# Recognizing backbone and charge on a Neisseriaceae cytoplasmic protein

A surface made largely of loops poses a chemical problem: it exposes polar backbone alongside hydrophobic and charged side chains, and a partner must compensate for the water it displaces. The target here, a cytoplasmic protein from Neisseriaceae, presents such a surface, with a cysteine-rich loop, several acidic residues and an aromatic C-terminus. All structures and binding outcomes below are computational predictions, untested by experiment.

Target sequence: MPNRFQVASSSGNKMTNLSTDEALGAAAIAAHQFSFKNKAYLLPPQRCGCFSCLAIFRSTELEEGDFVPEDDGQFTACCPYCGIDSVIGENCGYAITPELLAAMQDYWF

Starting binder, a helical miniprotein of 69 residues: QQEMIEFFREYIEWLKKRGDEQGLKQALRMYEAVVEQARTGGPPSAQQQKINPRFPRMMRRIRPRIAAQ

Predicted structure:
Amino acid sequence: MPNRFQVASSSGNKMTNLSTDEALGAAAIAAHQFSFKNKAYLLPPQRCGCFSCLAIFRSTELEEGDFVPEDDGQFTACCPYCGIDSVIGENCGYAITPELLAAMQDYWF
Amino acid sequence: QQEMIEFFREYIEWLKKRGDEQGLKQALRMYEAVVEQARTGGPPSAQQQKINPRFPRMMRRIRPRIAAQ
């Protein structure tokens, strides 16, 4: 159960049931679903991040050529910098921070 | 595995031309895992297990962008 009780509690900064590292790990797993078939939700201007190359950028940097079709006609964003289909935007409900992106990079790559 | 090696060589050259240092670092890490598995023939490493199912999508999505450069 690596995401629940594995570490010494740091009660000062971790007054919640989860440590900062456990919450970050859970978010890294859960946020991945928003990196697929995501063109429609990325259309509104928002902060985005790539969890392959760790770039943080505005969704307005995405151009038509950065979206690739999926088998059902939906589209997935590719990072405008490294080209990997590993883009998430803040409207998914997760803050786009260097820490989240690094945790996602570590888990998924 | 030879197809993956060829793809990563193309991708790494593309990233070098773009000057994307973090993208290049990540791509080299993935490439090293692919080459090491091909050389040893052993079970895939943890990283190789993450790359294998992603590879067909990476190739489909990145190769057209390389060609457009």

The binder's first helix lies against the target's loop from Pro80 to Ile84. Its second reaches the target's Cys53 and terminal Phe109, and its third runs from Phe109 to the target's Asp85, Glu70 and Asp66. A script chooses the substitutions, and each candidate is compared with the parent sequence, meaning the best design up to that point.

## The cysteine-rich loop and its neighbors

The first candidate, R18Y, is predicted to bind far worse. Arg18, in the binder's first helix, donates a hydrogen bond to the backbone of the target's Pro80, and with tyrosine there the complex cannot be modelled reliably. A rigid phenol is probably a poor stand-in for a flexible, positively charged donor.

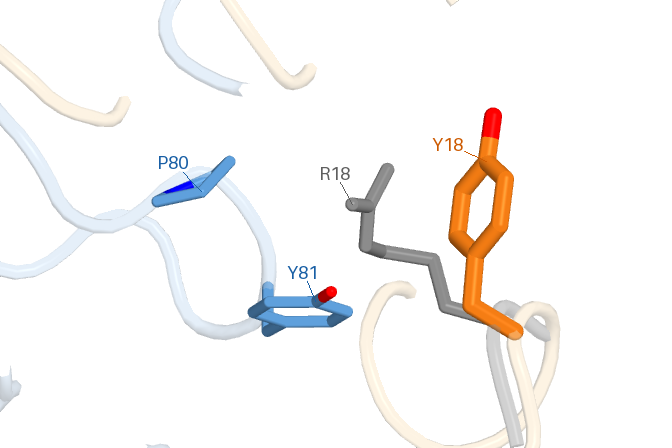
R18Y near the target's Pro80 and Tyr81, overlaid on the parent's pose, with the old side chain gray, the new one orange and target residues blue. Dashes in these pictures mark polar contacts in a single prediction; the description keeps to bonds found in a majority of the models.

Together, D20E and Q22P are predicted to improve binding. In the binder's loop, Glu20 gives up the hydrogen bond that Asp20 makes to the backbone of the target's Cys82 and only grazes the target's Tyr81. Pro22 rests against the target's Cys53, as Gln22 does. Proline may steady the start of the second helix, but neither substitution can be credited separately. Both enter the parent sequence.

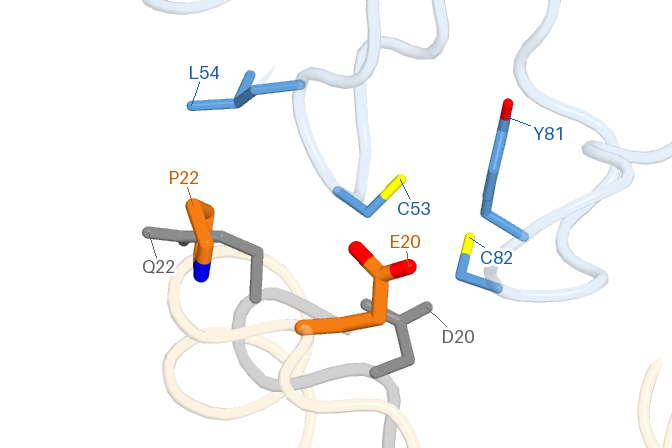
Q22P and D20E beside the target's Cys53, Leu54, Tyr81 and Cys82.

With R18N, the candidate is predicted to bind far worse. The parent's Arg18 hydrogen-bonds to the backbone of the target's Pro80 and Tyr81, whereas Asn18 finds no lasting partner, and contacts with the target's Trp108 and Cys78 fade too. Asparagine can donate hydrogen bonds but apparently lacks the reach or charge needed here.

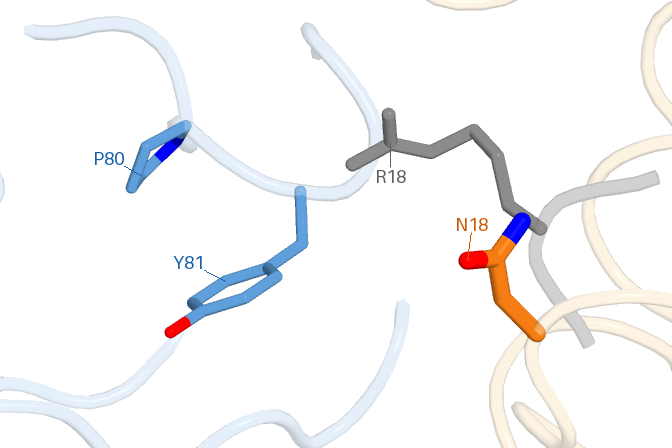
R18N with the target's Pro80 and Tyr81.

Q26S, in the second helix, is predicted to impair binding. Gln26 leans on the target's Phe109; Ser26 keeps that contact, touches the target's Gln105 and hydrogen-bonds to both backbone and side chain of the target's Ser52. The binder's Arg29 also gains a salt bridge to the target's Asp106, while its Lys50 leaves Phe109. These mostly favorable changes do not explain the result.

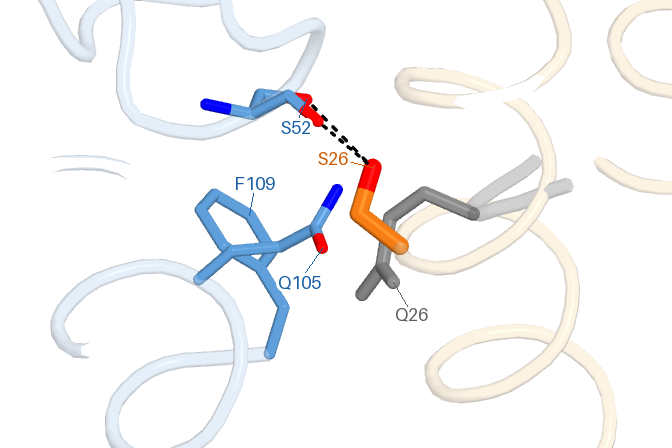
Q26S among the target's Ser52, Gln105 and Phe109.

The pairing of Y11R and S45P is predicted to bind far worse. The binder's Tyr11 hydrogen-bonds to the backbone of the target's Cys82, while its Ser45 lies in a loop with no persistent target contact. No dependable arrangement emerges for this candidate. Losing the phenol is a plausible cause, although proline could also distort the loop.

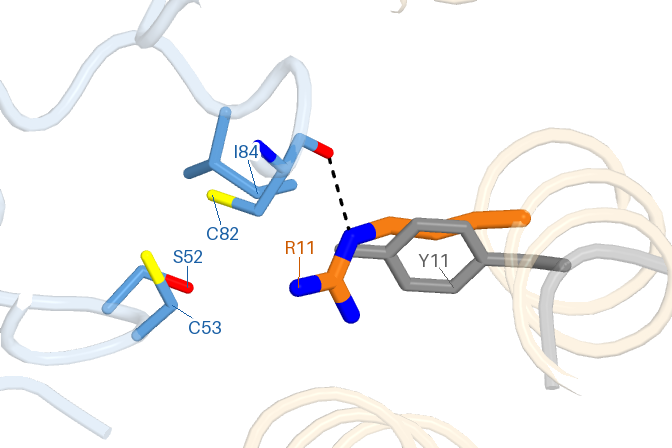
Y11R near the target's Ser52, Cys53, Cys82 and Ile84.

## Around the target's C-terminus

Q47K is predicted to bind better and is carried forward. Gln47, in the third helix, only brushes the target's Phe109. Lys47 lies against that residue, hydrogen-bonds to its backbone and to that of the target's Asp106, and forms a salt bridge with Asp106. The binder's Met30 and Ile51 also meet Phe109, although its Lys50 moves off it. A flexible cation seems well suited to this acidic end of the chain.

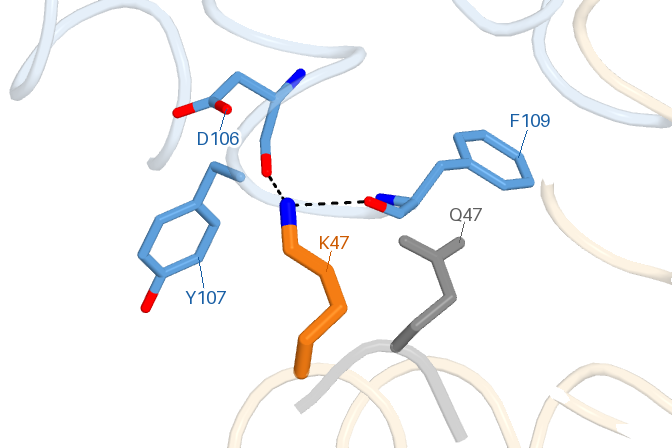
Q47K with the target's Asp106, Tyr107 and Phe109, the earlier binder overlaid on the new pose.

Combining Q26F with K47R is predicted to impair binding severely. In the parent sequence, Gln26 touches the target's Gln105 and Lys47 engages the target's Asp106 and Phe109; the candidate has no trustworthy placement. Arginine preserves the charge, but either larger side chain might crowd this corner.

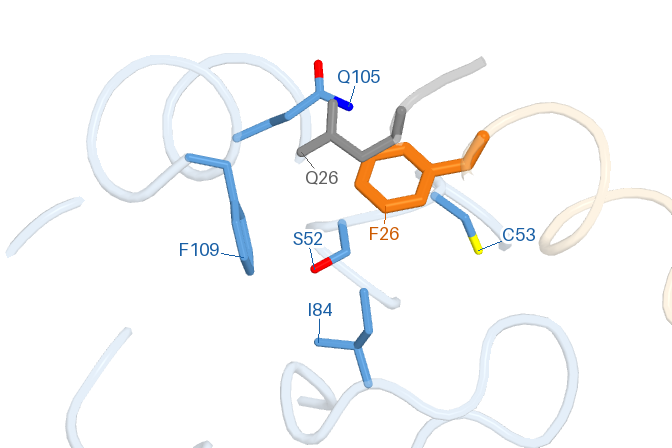
Q26F with the target's Ser52, Cys53, Ile84, Gln105 and Phe109.

A candidate carrying Q26I and R54E is also predicted to bind far worse. The substitutions replace the residues that touch the target's Gln105 and Phe109, respectively, and the modelled complex becomes uncertain. Glu54 would put negative charge near the target's Asp85, which suggests repulsion, though Ile26 may share the blame.

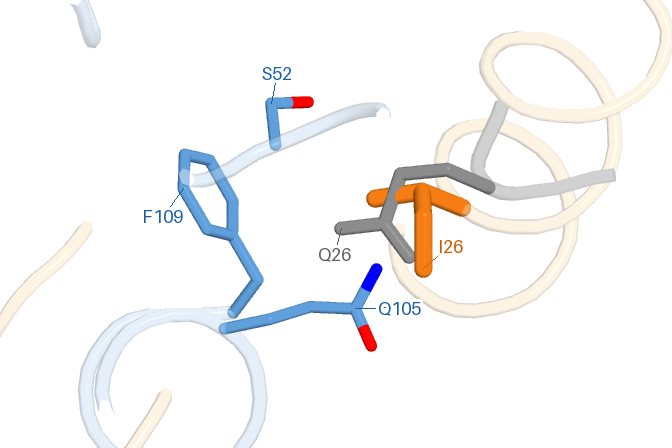
Q26I beside the target's Ser52, Gln105 and Phe109.

R18Q with K50E is predicted to impair binding greatly. The parent's Arg18 bonds to the backbone of the target's Pro80 and Tyr81, and its Lys50 both touches the target's Tyr107 and bonds to its backbone. Without them, no credible pose is found. Glutamate cannot donate to a carbonyl as lysine does, but the two effects cannot be separated.

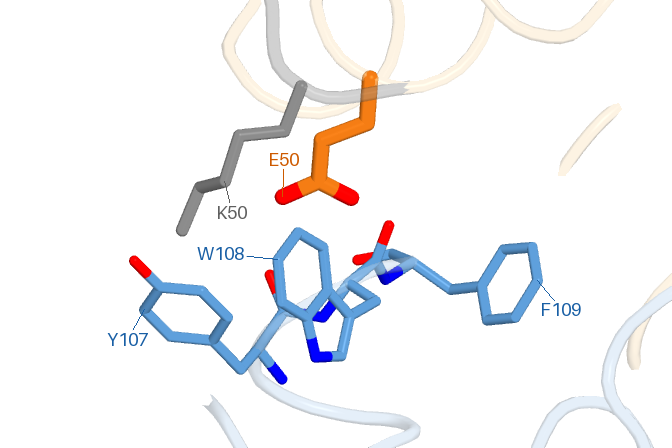
K50E near the target's Tyr107, Trp108 and Phe109.

On its own, K47L is predicted to bind worse. Leucine cannot make the salt bridge or backbone hydrogen bonds of Lys47, and it scarcely reaches the target's Phe109, from which the binder's Ile51 also withdraws. Even beside an aromatic ring, the charged tip appears more useful than extra hydrocarbon.

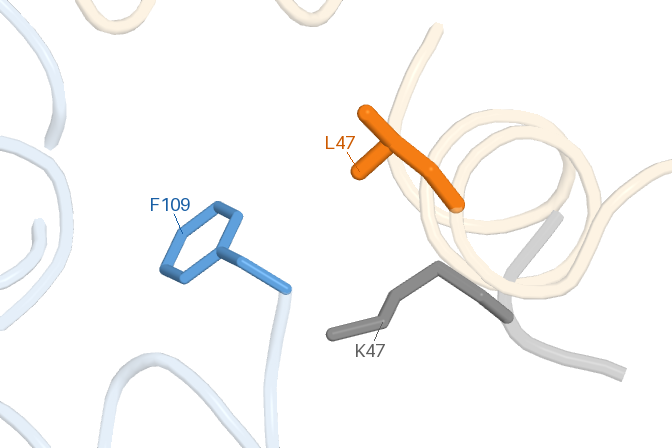
K47L and the target's Phe109, with the earlier binder overlaid on the new pose.

Q49A is predicted to impair binding. Neither glutamine nor alanine at this third-helix position holds a contact with the target. Yet the binder's Met30 leaves the target's Phe109, and its Lys47 loses the salt bridge to the target's Asp106. The effect is presumably indirect, perhaps a small shift of the helix.

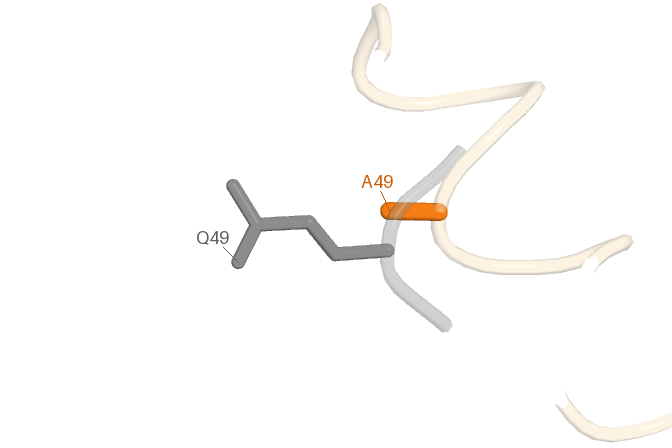
Q49A, with the earlier binder overlaid on the new pose and no target residue close enough to draw.

## The target's Asp85 and the rim at Cys53

The R57H candidate is predicted to bind far worse. Arg57, in the third helix, forms a salt bridge with the target's Asp85, while the shorter, mostly neutral histidine makes no sustained contact. The binder's Lys47 also loses its polar links to the target's Asp106 and Phe109. The bridge may therefore help position the whole helix.

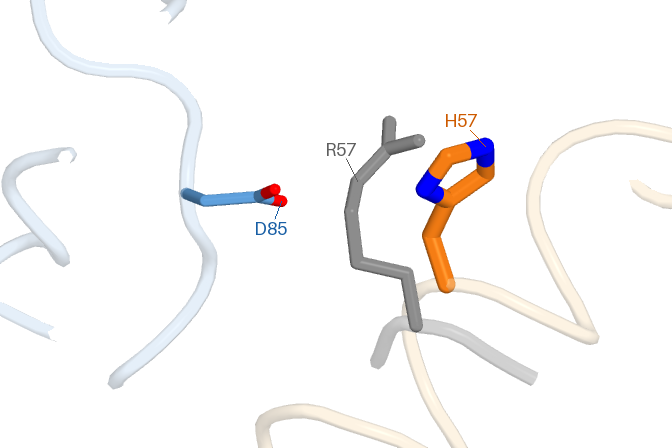
R57H and the target's Asp85.

E20T and I51V together are predicted to impair binding. Thr20 trades the contact of Glu20 with the target's Tyr81 for a hydrogen bond to the backbone of the target's Cys53, while Val51 still touches the target's Phe109. The binder's Gln26 gains bonds to the target's Ser52, but its Tyr11 slips off the target's Ile84 and its Arg18 loses the bond to Tyr81. The new interactions seem not to repay those losses.

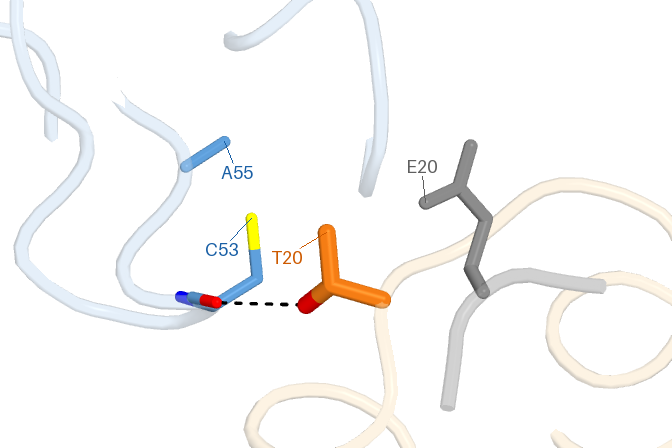
E20T near the target's Cys53 and Ala55, with the earlier binder overlaid on the new pose.

Introducing G23I and K50V gives a candidate predicted to bind far worse. The second helix's Gly23 lightly touches the target's Cys53 and Cys82, and Ile23 presses against both and Tyr81. Val50 exchanges lysine's bond to the target's Tyr107 for nonpolar contact with its Trp108 and Phe109. Meanwhile, the binder's Trp14 and Leu15 leave Cys82, and its Arg18 releases the target's Pro80. Isoleucine may wedge the first helix away, though it is not tested alone.

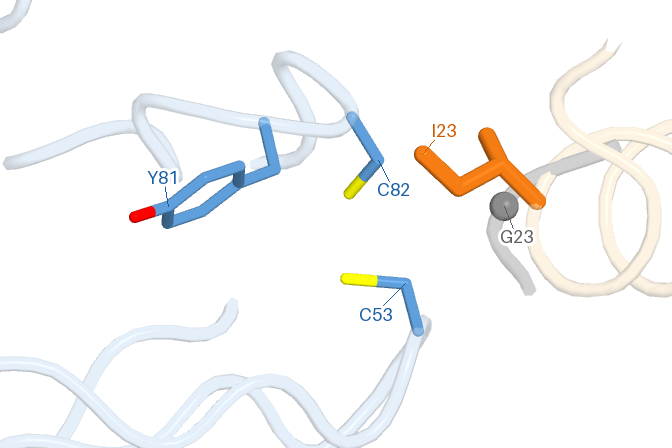
G23I against the target's Cys53, Tyr81 and Cys82.

## From the target's Cys82 to its Phe109

Y11F is predicted to impair binding sharply. Tyr11 sits against the target's Ile84 and hydrogen-bonds to the backbone of its Cys82; with phenylalanine, the binder's position becomes unresolved. Since only the hydroxyl is removed, that hydrogen bond is very likely an important anchor.

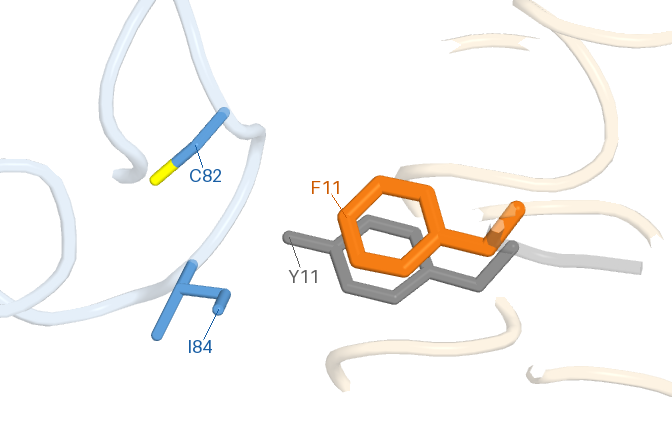
Y11F beside the target's Cys82 and Ile84.

With Q26L and K47N, the binder is predicted to bind worse. Leu26 contacts the target's Ser52 and Phe109 in place of its Gln105. Asn47 hardly meets Phe109 and lacks lysine's polar interactions, although the binder's Lys50 picks up the backbone of the target's Asp106. The result is consistent with K47L but leaves the effect of Leu26 open.

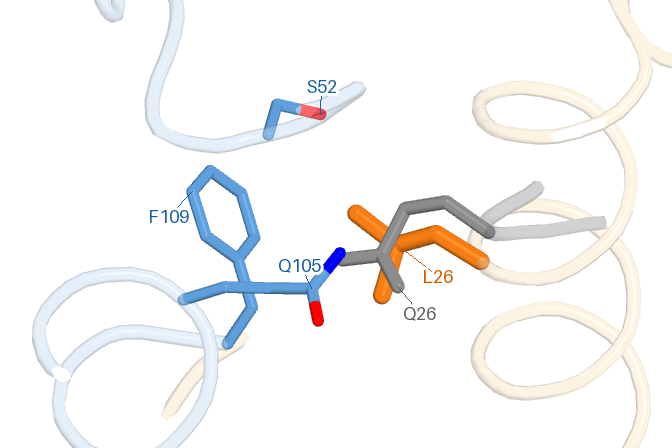
Q26L among the target's Ser52, Gln105 and Phe109.

The combination of Y11W and E20I is predicted to bind worse. Trp11 retains the hydrogen bond to the target's Cys82 and the contact with its Ile84, and Ile20 touches the target's Tyr81 as Glu20 does. However, the binder's Trp14 leaves Cys82 and its Arg18 loses the bond to Tyr81. The indole NH may stand in for the hydroxyl, which would explain a milder setback than with Y11F, while either substitution could disturb the neighbors.

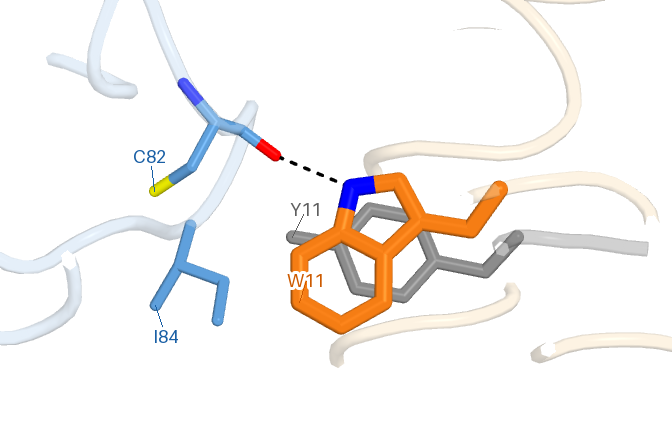
Y11W with the target's Cys82 and Ile84.

R18E is predicted to impair binding heavily. Glutamate puts a negative acceptor where Arg18 donates to the backbone of the target's Pro80 and Tyr81, and no convincing complex results. Taken with the other replacements here, this suggests a need for arginine's combination of length, charge and donor groups.

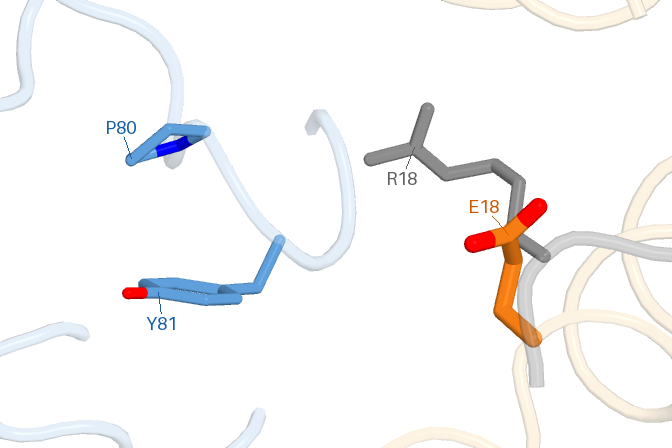
R18E near the target's Pro80 and Tyr81.

## The target's strand at Val68 and Glu70

The R61N candidate is predicted to bind far better and becomes the parent sequence. Arg61, in the third helix, touches the target's Val68 and forms salt bridges with its Glu70 and Asp85. Asn61 gives up those bridges and nestles against Val68 and the target's Cys78. Farther away, the binder's Lys47 releases the target's Asp106, while its Lys50 gains that residue's backbone and touches the target's Phe109. A compact neutral side chain may relieve crowding among the binder's arginines, though the contacts alone do not explain so large a gain.

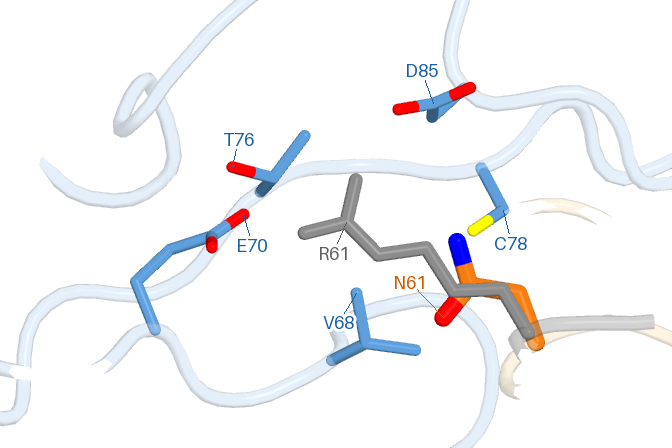
R61N among the target's Val68, Glu70, Thr76, Cys78 and Asp85.

## The interface as a whole

The best design carries D20E, Q22P, Q47K and R61N. It is predicted to bind far better than the starting binder, with a confidently modelled interface.

Final sequence: QQEMIEFFREYIEWLKKRGEEPGLKQALRMYEAVVEQARTGGPPSAKQQKINPRFPRMMRNIRPRIAAQ

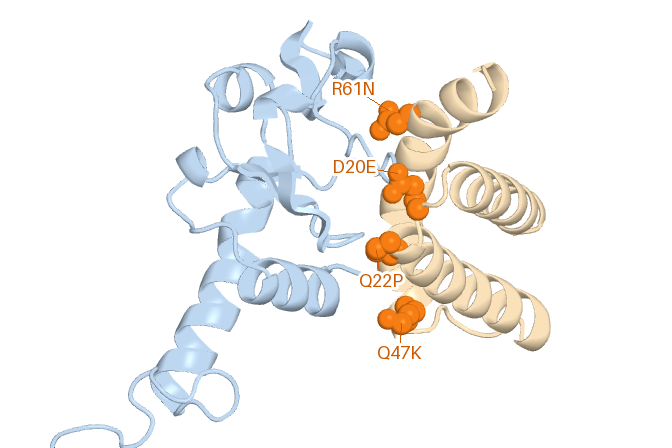
The final complex, with the target pale blue, the binder pale orange and side chains that differ from the start shown as orange spheres.

At the cysteine-rich loop, the predictions favor well-placed hydrogen-bond donors: the binder's Tyr11 for the backbone of the target's Cys82, and its Arg18 for Pro80 and Tyr81. The binder's Trp14, Leu15, Met58 and Ile62 supply nonpolar contact along the target's Cys82 to Ile84. Nearby, Glu20 and Pro22 are favored as a pair in the binder, and keeping its Gly23 small seems prudent.

At the target's C-terminus, the predictions favor lysine at binder position 47, which bonds to the backbone of Phe109, supported by Lys50 bonding to that of Asp106 and Tyr107. The binder's Gln26, Met30 and Arg54 also surround Phe109, and no candidate replacing Gln26 is predicted to do better.

Along the acidic patch, the favored design pairs the binder's Arg54 and Arg57 with the target's Asp85, Arg57 and Arg60 with its Glu70, and Arg65 with its Asp66. At binder position 61, facing the target's Val68 and Cys78, a small neutral asparagine is preferred to another arginine.

The predictions argue against removing the donor at binder position 11, replacing Arg18 or Arg57, and probably against placing acids at positions 50 and 54. They also caution against assuming that an outlying residue such as the binder's Gln49 is free to change, or that an added hydrogen bond or salt bridge must help.